A tryptophan lies among the helices at this site on a bacterial antitoxin, offering its broad indole ring to a binding partner. Tyrosines and isoleucines extend the nonpolar surface beside it, and charged side chains run along the margins. The binder is an 83-residue miniprotein that meets this surface mainly with its second and third helices.

Target: MAEVTIKIPDDIKDILGEINEMIYVEAVKEIARKKITYVQRRLKEMRKKIAIYEAKYGKSYGEFSQNVPDTLKGHDDWIEWSYLVDIADELAKKIEKLRFLIG

Starting binder: DLLEEIEKKLKKALKKLKKDAKNMSEDEAFRALIKLFRSFNSKFYGKFKSKGSKSDEKRLLKFFKEQMKEFLRFVLDLEEEQQ

Folding the sequences together gives this model.
């Protein structure tokens, strides 16, 4: 059984460079997988809250926004609903980007 | 005139909130945003209702939506830069 010396020839340095790239790619993919799980959970929570507003008013956000009720509560609900729709859209876009990284 | 005052004050408040958001979690920043918008709605709703300007109300809601979307993207982009 032979012991490996501490000397690193140039061809071994090239292989070590390739291994470092492979490790980096796998680390990026693992981070992306963990982020996808987190973002998917958040998106599901946002869509659940959106569904509550859809049930409350019996219409889509787009329909609601065309004629927001002329009350303080109606405007407050529009603010919250607008936030939910906008963040859900951004989270969905983030999931697509992360899925691309995983391949 | 009233609409311009509200827009100017909201932009100023949002500029300050963006500075504070750099030291907030994402959830804290979004809660602060909603609280800010609800405060403005509460403060100015009566003035629009008493004047009966449906057109001004629609413009204000559109302005709120535009500012909200811009702020959400700011917070999400900031979190990506810090990672």

All structures here are computed, and every change in binding is a prediction rather than a measurement.

At the outset, the target's Trp78 lies against binder Leu61, Phe64 and Lys65, while the target's Ile79, Tyr83 and Ile87 meet further nonpolar side chains. Each candidate is made from the best design so far, called the reference, and is compared with it.

## Candidate 1: R38K

Swap in R38K and the binder is predicted to bind more strongly. Arg38, on the second helix, forms a salt bridge with the target's Glu80, and lysine keeps it. The compact amine may suit the space better than a broad guanidinium group, though the contacts alone do not explain the gain. The edit is carried forward.

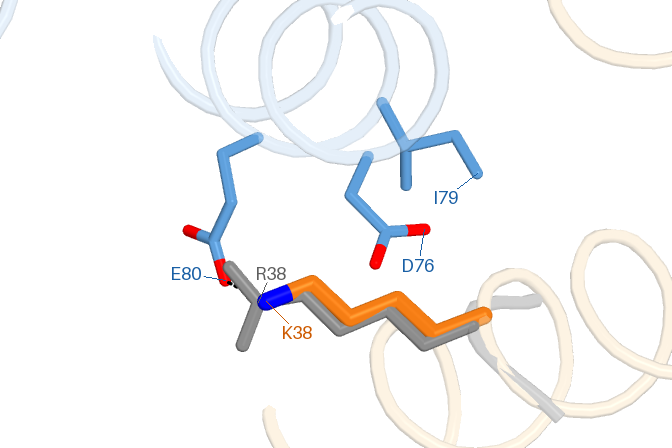
R38K beside target Asp76, Ile79 and Glu80, with the old side chain gray, the new one orange and the target's residues blue. Here and below, any dashes link polar atoms that lie close in one sampled model; the text goes by what most predictions agree on, which may be fewer bonds.

## Candidate 2: E26D

E26D is flagged for a large predicted loss of affinity. Binder Glu26, on the second helix, pairs with the target's Arg42. Aspartate has the same charge but is one methylene shorter, and the variant cannot be placed reliably on the target. Reach probably matters as well as charge.

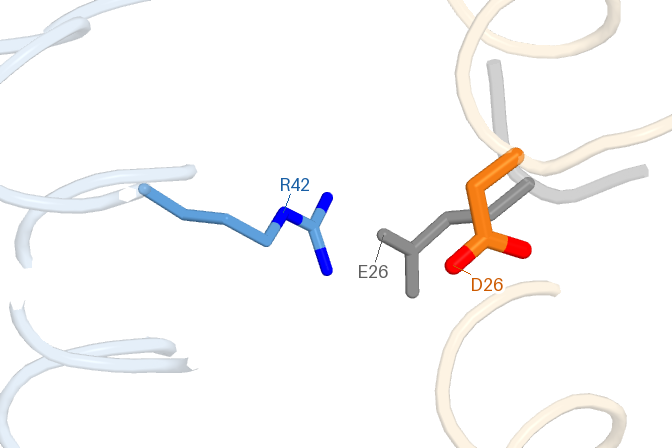
E26D with target Arg42.

## Candidate 3: M68R

Predicted affinity for the M68R variant falls sharply. Met68, on the third helix, rests against the target's Ile79, Ser82 and Tyr83. With arginine, no dependable complex emerges. A likely reason is that, among these particular neighbours, a charged group is costly to fit where flexible, nonpolar methionine sits.

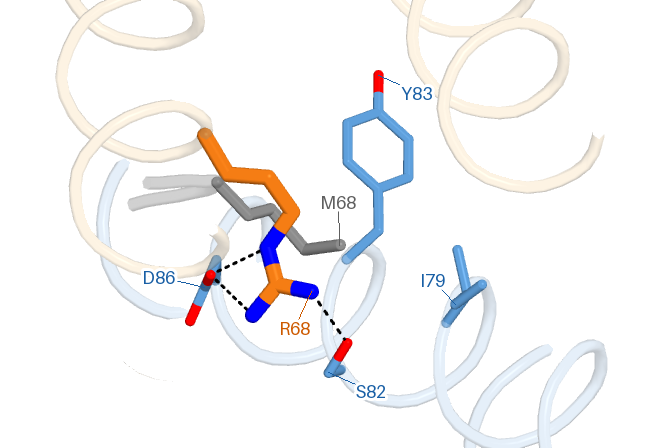
M68R among target Ile79, Ser82, Tyr83 and Asp86.

## Candidate 4: F37N

With F37N in place, the binder is expected to be much weaker. Phe37, on the second helix, covers the target's Ile79, and the asparagine variant has no well-defined bound position. A small polar amide is presumably a poor partner for an aliphatic side chain that offers no hydrogen bonds.

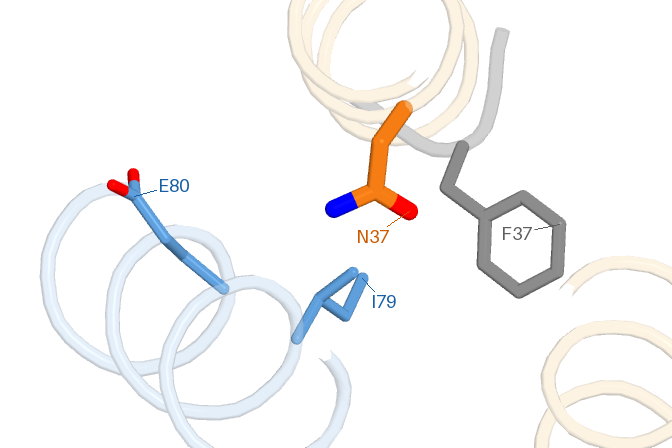
F37N near target Ile79 and Glu80.

## Candidate 5: S42I

The forecast for S42I is a loss of affinity. Binder Ser42, on the second helix, only grazes the target's Leu72, whereas isoleucine packs against it. The added nonpolar contact looks favourable and does not explain the result. The branched side chain may crowd this edge of the interface.

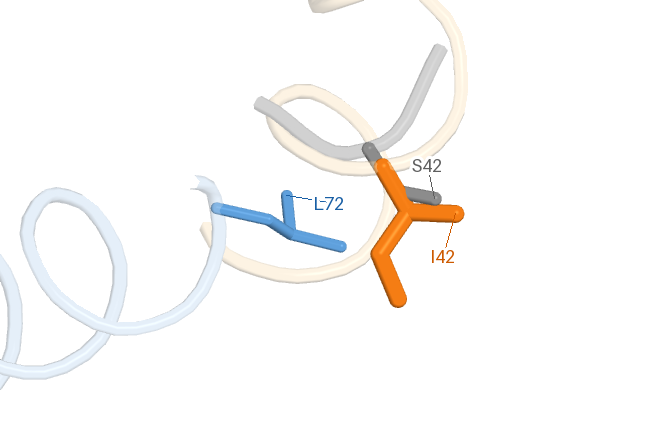
S42I next to target Leu72.

## Candidate 6: D27I

Predicted affinity drops steeply with D27I. Binder Asp27 makes only glancing contact with the target's Arg42, yet the isoleucine variant finds no convincing fit. Charges attract without close packing, so this acid may help its neighbour Glu26 hold the arginine.

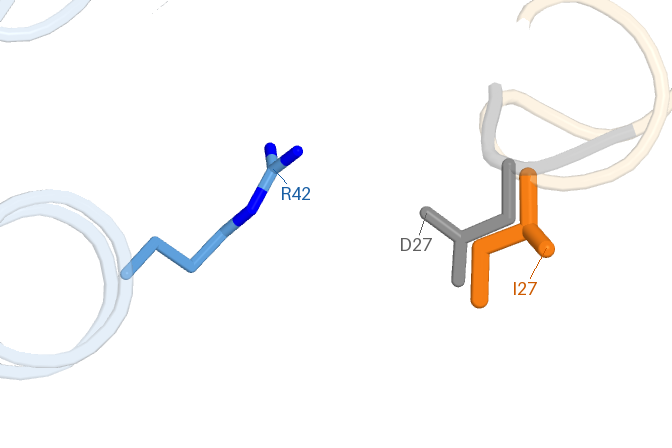
D27I near target Arg42, with the variant laid onto the reference pose.

## Candidate 7: I34M/K38P/L61D

Swap in I34M/K38P/L61D and modelled binding becomes far weaker. In the reference, Ile34 meets the target's Tyr83, Lys38 pairs with Glu80, and Leu61 lies against Val68 and Trp78. The variant's placement is uncertain. Proline can disrupt a helix and aspartate brings charge to a nonpolar patch, but no one edit can be singled out.

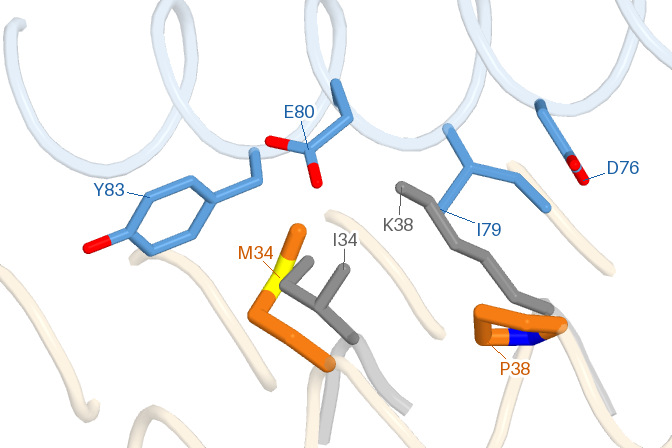
I34M and K38P near target Asp76, Ile79, Glu80 and Tyr83, laid onto the reference pose.

## Candidate 8: L76E

L76E draws a flag for a large computed loss of affinity. Leu76, on the third helix, leans against the target's Glu90. Glutamate would replace that nonpolar contact with an acid facing an acid, and repulsion may be why no reliable complex is found.

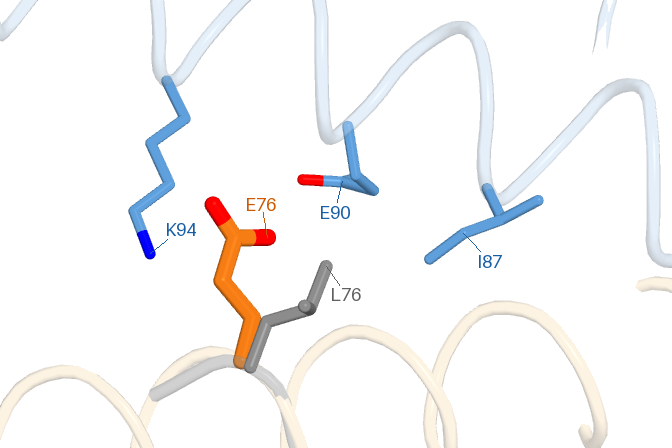
L76E near target Ile87, Glu90 and Lys94, laid onto the reference pose.

## Candidate 9: K65F

Predicted affinity for K65F goes far down. Binder Lys65 lies along the target's Tyr61 and Trp78, donates a hydrogen bond to that tyrosine and forms a salt bridge with Asp86. Phenylalanine might suit the aromatic neighbours, but it can supply neither polar interaction, and the variant has no settled pose.

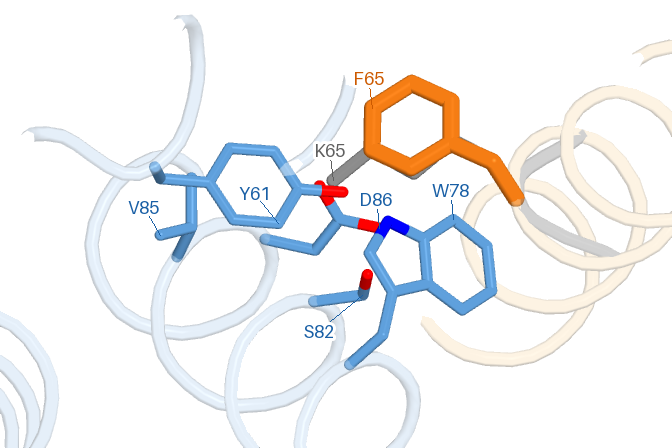
K65F among target Tyr61, Trp78 and Asp86, laid onto the reference pose.

## Candidate 10: F37L/K38R/E57K

With F37L/K38R/E57K, the binder is predicted to bind about as well as the reference. Leu37 still covers the target's Ile79, suggesting that nonpolar bulk can serve without a ring. Arg38 keeps the Glu80 salt bridge and packs against Asp76 and Glu80. Lys57 turns an unfavourable approach to the target's Asp70 into a salt bridge, but gives up the hydrogen bond to His75.

Elsewhere, binder Leu61 reaches His75 and Phe64 leaves Trp78. Gains and losses may cancel, and the edits are not kept.

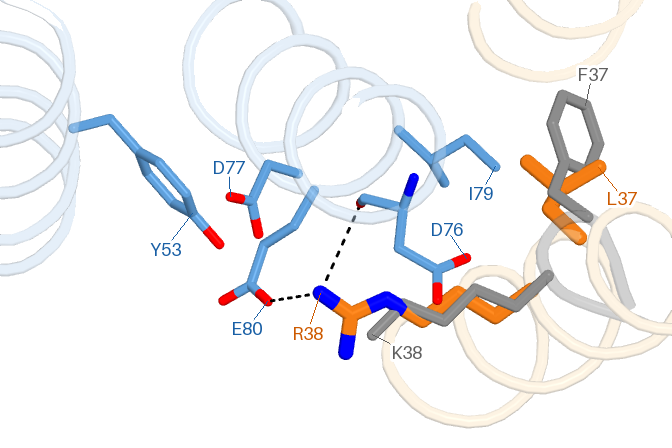
K38R and F37L near target Asp76, Ile79 and Glu80.

## Candidate 11: R73D

The flag on R73D is a severe predicted loss of affinity. Arg73, on the third helix, pairs with the target's Glu90 while sitting near the like-charged Lys93. Aspartate might seem to suit that lysine, but the variant yields no trustworthy complex. Trading attraction to Glu90 for repulsion probably outweighs any benefit.

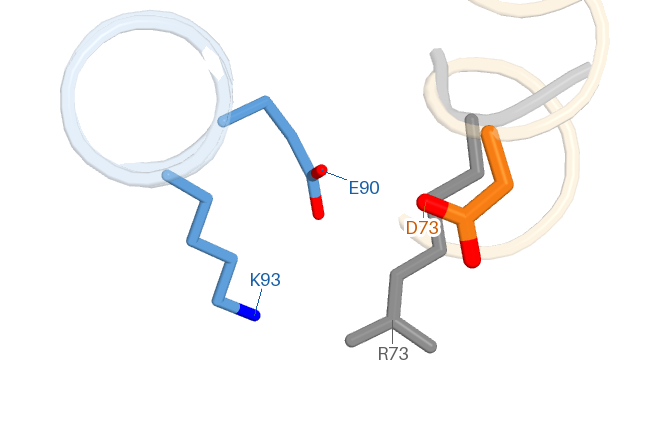
R73D near target Glu90 and Lys93, laid onto the reference pose.

## Candidate 12: K65A

Computed affinity falls heavily for K65A. Alanine removes both the chain that lies along the target's Trp78 and the amine that engages Tyr61 and Asp86, leaving the bound position in doubt. Since a small residue fails too, bulk alone is unlikely to explain the phenylalanine result.

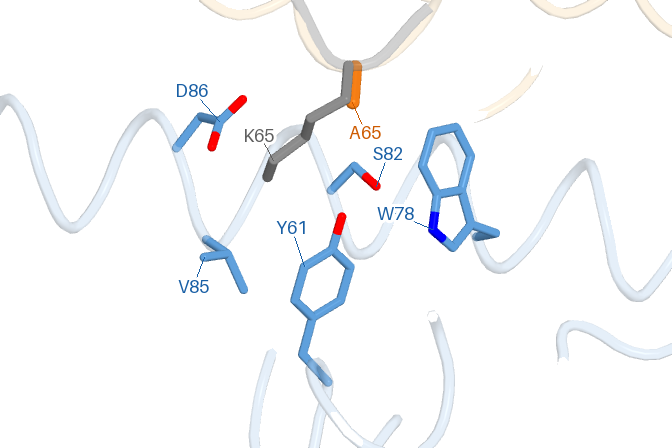
K65A near target Tyr61, Trp78 and Asp86, laid onto the reference pose.

## Candidate 13: L72I

Swap in L72I and the binder is predicted to be much stronger. Binder Leu72, on the third helix, touches the target's Tyr83 and Asp86 in the reference. Isoleucine keeps these partners and adds Ile87, although binder Leu61 slips away from Val68. The two side chains are isomers, so the gain plausibly comes from shape, with branching nearer the backbone fitting this surface better. The edit joins R38K in the reference.

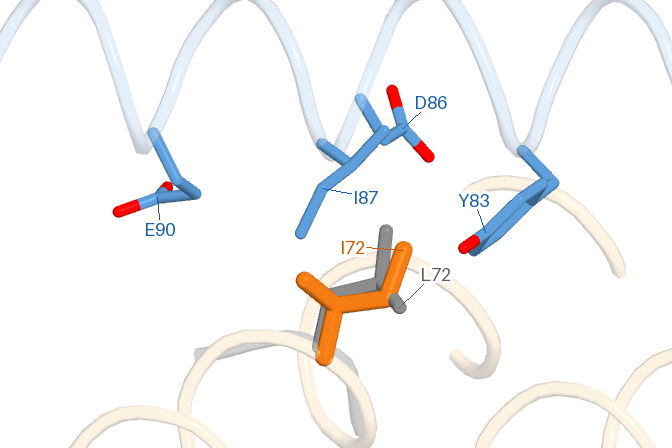
L72I against target Tyr83, Asp86, Ile87 and Glu90.

## Candidate 14: K65Q

K65Q is flagged for a large drop in expected affinity, and its placement on the target is unreliable. Glutamine can donate hydrogen bonds, but it is shorter than lysine and cannot form the salt bridge with the target's Asp86. Taken with phenylalanine and alanine, this suggests that the position needs length and positive charge together.

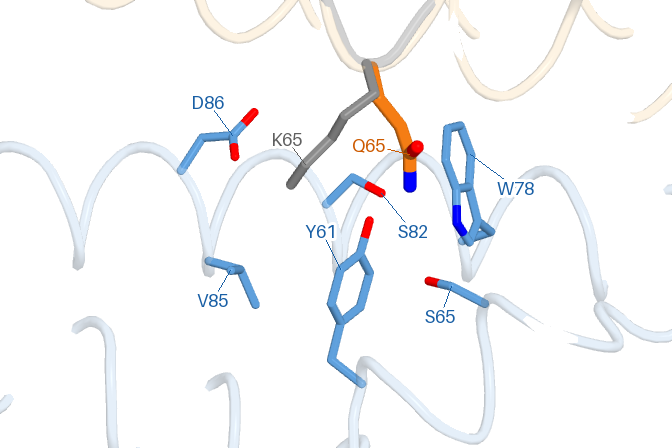
K65Q near target Tyr61, Trp78 and Asp86, laid onto the reference pose.

## Candidate 15: K62A

Predicted affinity for K62A stays about the same. Position 62 is on the third helix, but neither lysine nor alanine makes a lasting contact with the target, which probably explains the tolerance. Binder Lys49 gains contact with the target's Asp70 and Leu61 regains Val68, without evident benefit. The edit is not kept.

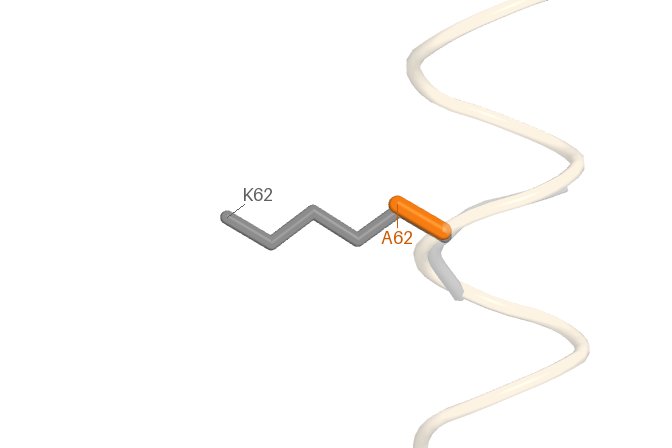
K62A, with no target residue close enough to be drawn.

## Candidate 16: E26L/L61F/M68R

With E26L/L61F/M68R, the binder is expected to be far weaker, and no clear binding arrangement emerges. Leu26 cannot pair with the target's Arg42, Phe61 enlarges a side chain next to Trp78, and Arg68 brings charge toward Ile79 and Tyr83. Single edits at 26 and 68 have already proved costly, so the result says little about Phe61.

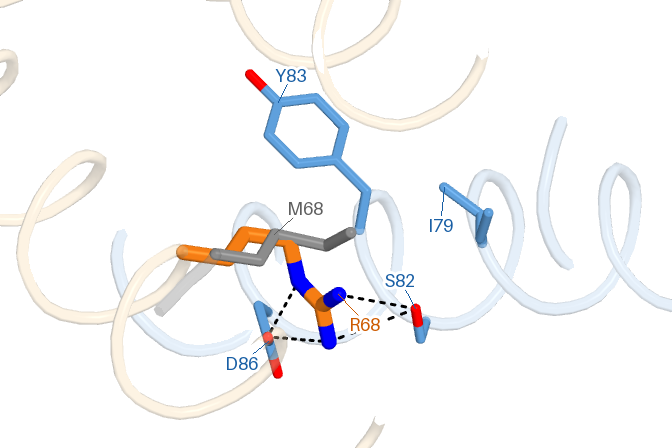
M68R near target Ile79, Ser82, Tyr83 and Asp86.

## Candidate 17: F30G/L61F/E80D

The forecast for F30G/L61F/E80D is a gain in affinity. Where Leu61 touches the target's Trp78 alone, Phe61 also spans Val68 and His75. Binder Glu80 merely brushes the target's Lys94, whereas Asp80 forms salt bridges with both Lys35 and Lys94. Gly30 gives up the phenylalanine's packing against Tyr83 and Ile87, keeping only a faint contact with the tyrosine.

Elsewhere, binder Leu33 now meets Tyr83, Phe64 reaches Ile79 and Ile72 reaches Glu90, while Tyr45 loses some hydrogen bonding to the target's Asp70–Thr71 loop. The interface appears to resettle, and the credit cannot be divided among the edits. All three are carried forward.

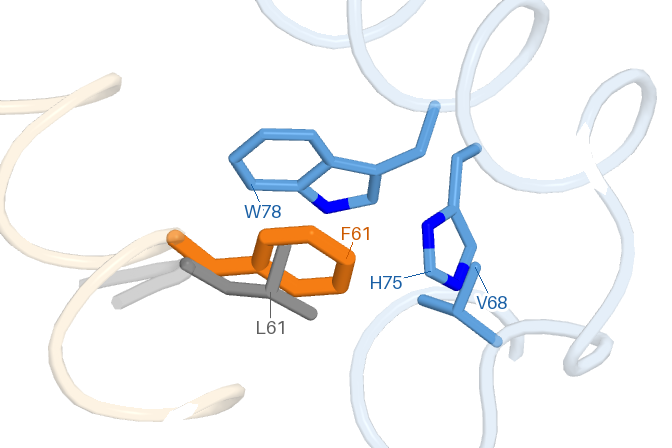
L61F against target Val68, His75 and Trp78.

## Candidate 18: D1S/M68R/E79D

Predicted affinity for D1S/M68R/E79D is essentially unchanged. Position 1 has no steady contact before or after. Arg68 keeps methionine's packing against the target's Ser82 and Tyr83, adding a hydrogen bond to Ser82 and a salt bridge with Asp86. Meanwhile, binder Lys65 loses its own bridge to Asp86, and Arg73 parts from Glu90 and Lys93. Shortening binder Glu79 forfeits a salt bridge with Lys94 and leaves only a light touch on Tyr38.

Arginine at 68 is thus tolerated here, unlike in candidate 3. The altered surroundings may allow it, since Met68 in this reference no longer touches Ile79. The edits are not kept.

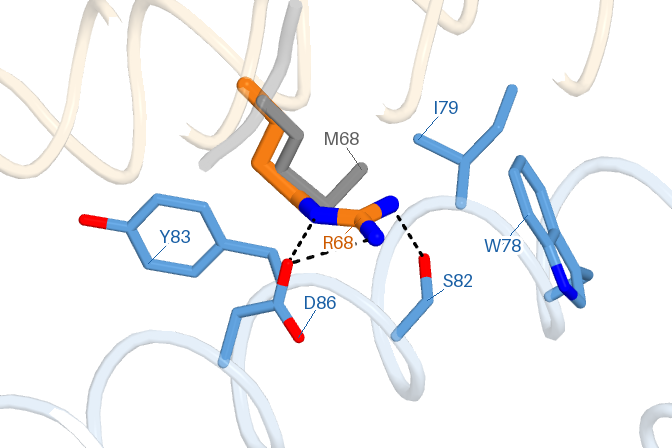
M68R among target Trp78, Ile79, Ser82, Tyr83 and Asp86.

## Candidate 19: G30I/F61L/M68K

Swap in G30I/F61L/M68K and modelled binding weakens greatly, with no credible pose. Ile30 returns bulk near the target's Tyr83, Leu61 removes the ring spanning Val68, His75 and Trp78, and Lys68 places a charge by Ser82 and Tyr83. Any of these could disturb the fit, and their effects cannot be separated.

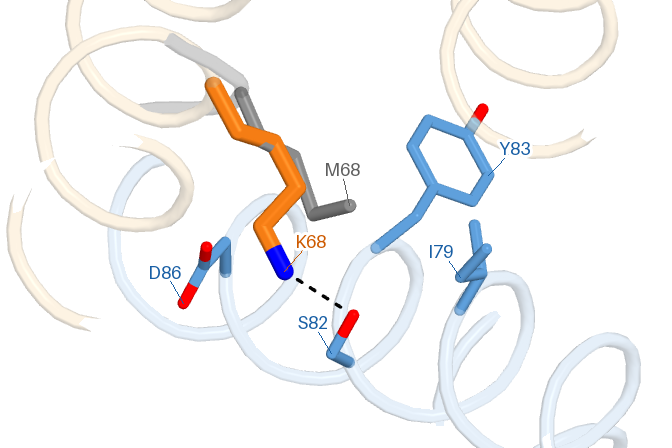
M68K near target Ile79, Ser82, Tyr83 and Asp86.

## The final design

The best design overall is candidate 17, carrying F30G/R38K/L61F/L72I/E80D. It is predicted to bind far better than the starting binder, and its interface is modelled with confidence.

Final binder: DLLEEIEKKLKKALKKLKKDAKNMSEDEAGRALIKLFKSFNSKFYGKFKSKGSKSDEKRLFKFFKEQMKEFIRFVLDLEDEQQ

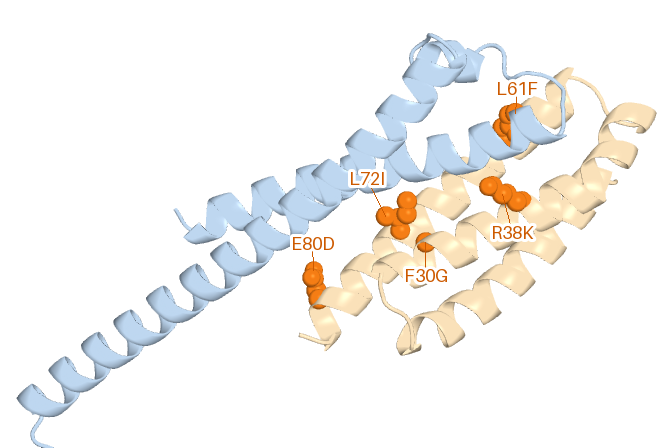
The final complex, with the target pale blue, the binder pale orange and the side chains that differ from the start as orange spheres.

## What the target wants

The predictions favour a closely fitted nonpolar centre. Isoleucine at binder position 72, against the target's Tyr83 and Ile87, has the clearest support. The target's Ile79 calls for a sizeable hydrophobic residue at 37, and methionine is the most dependable choice at 68. Phe61 and Phe64 cover Trp78, while Leu76 ends up against Leu91. Binder Asn41 and Tyr45 hydrogen-bond to His75, Asp76 and the Asp70 backbone, though neither has been varied.

Around this centre, the predictions favour complementary charges of the right length. The target's Arg42 wants binder Glu26 and Asp27, Glu80 wants Lys38, Tyr61 and Asp86 want Lys65, and Glu90 wants Arg73. Binder Glu79 and Asp80 face the target's Lys94, with Asp80 also reaching Lys35. Asp80, Phe61 and Gly30 are supported only as a set.

The predictions argue against shortening Glu26, making 27 nonpolar, replacing Lys65 with a neutral residue, putting a small polar group at 37, adding branched bulk at 42, and placing acids at 73 or 76 near the target's Glu90. A positive charge at 68 is risky, and is tolerated only in the candidate where it pairs with Asp86.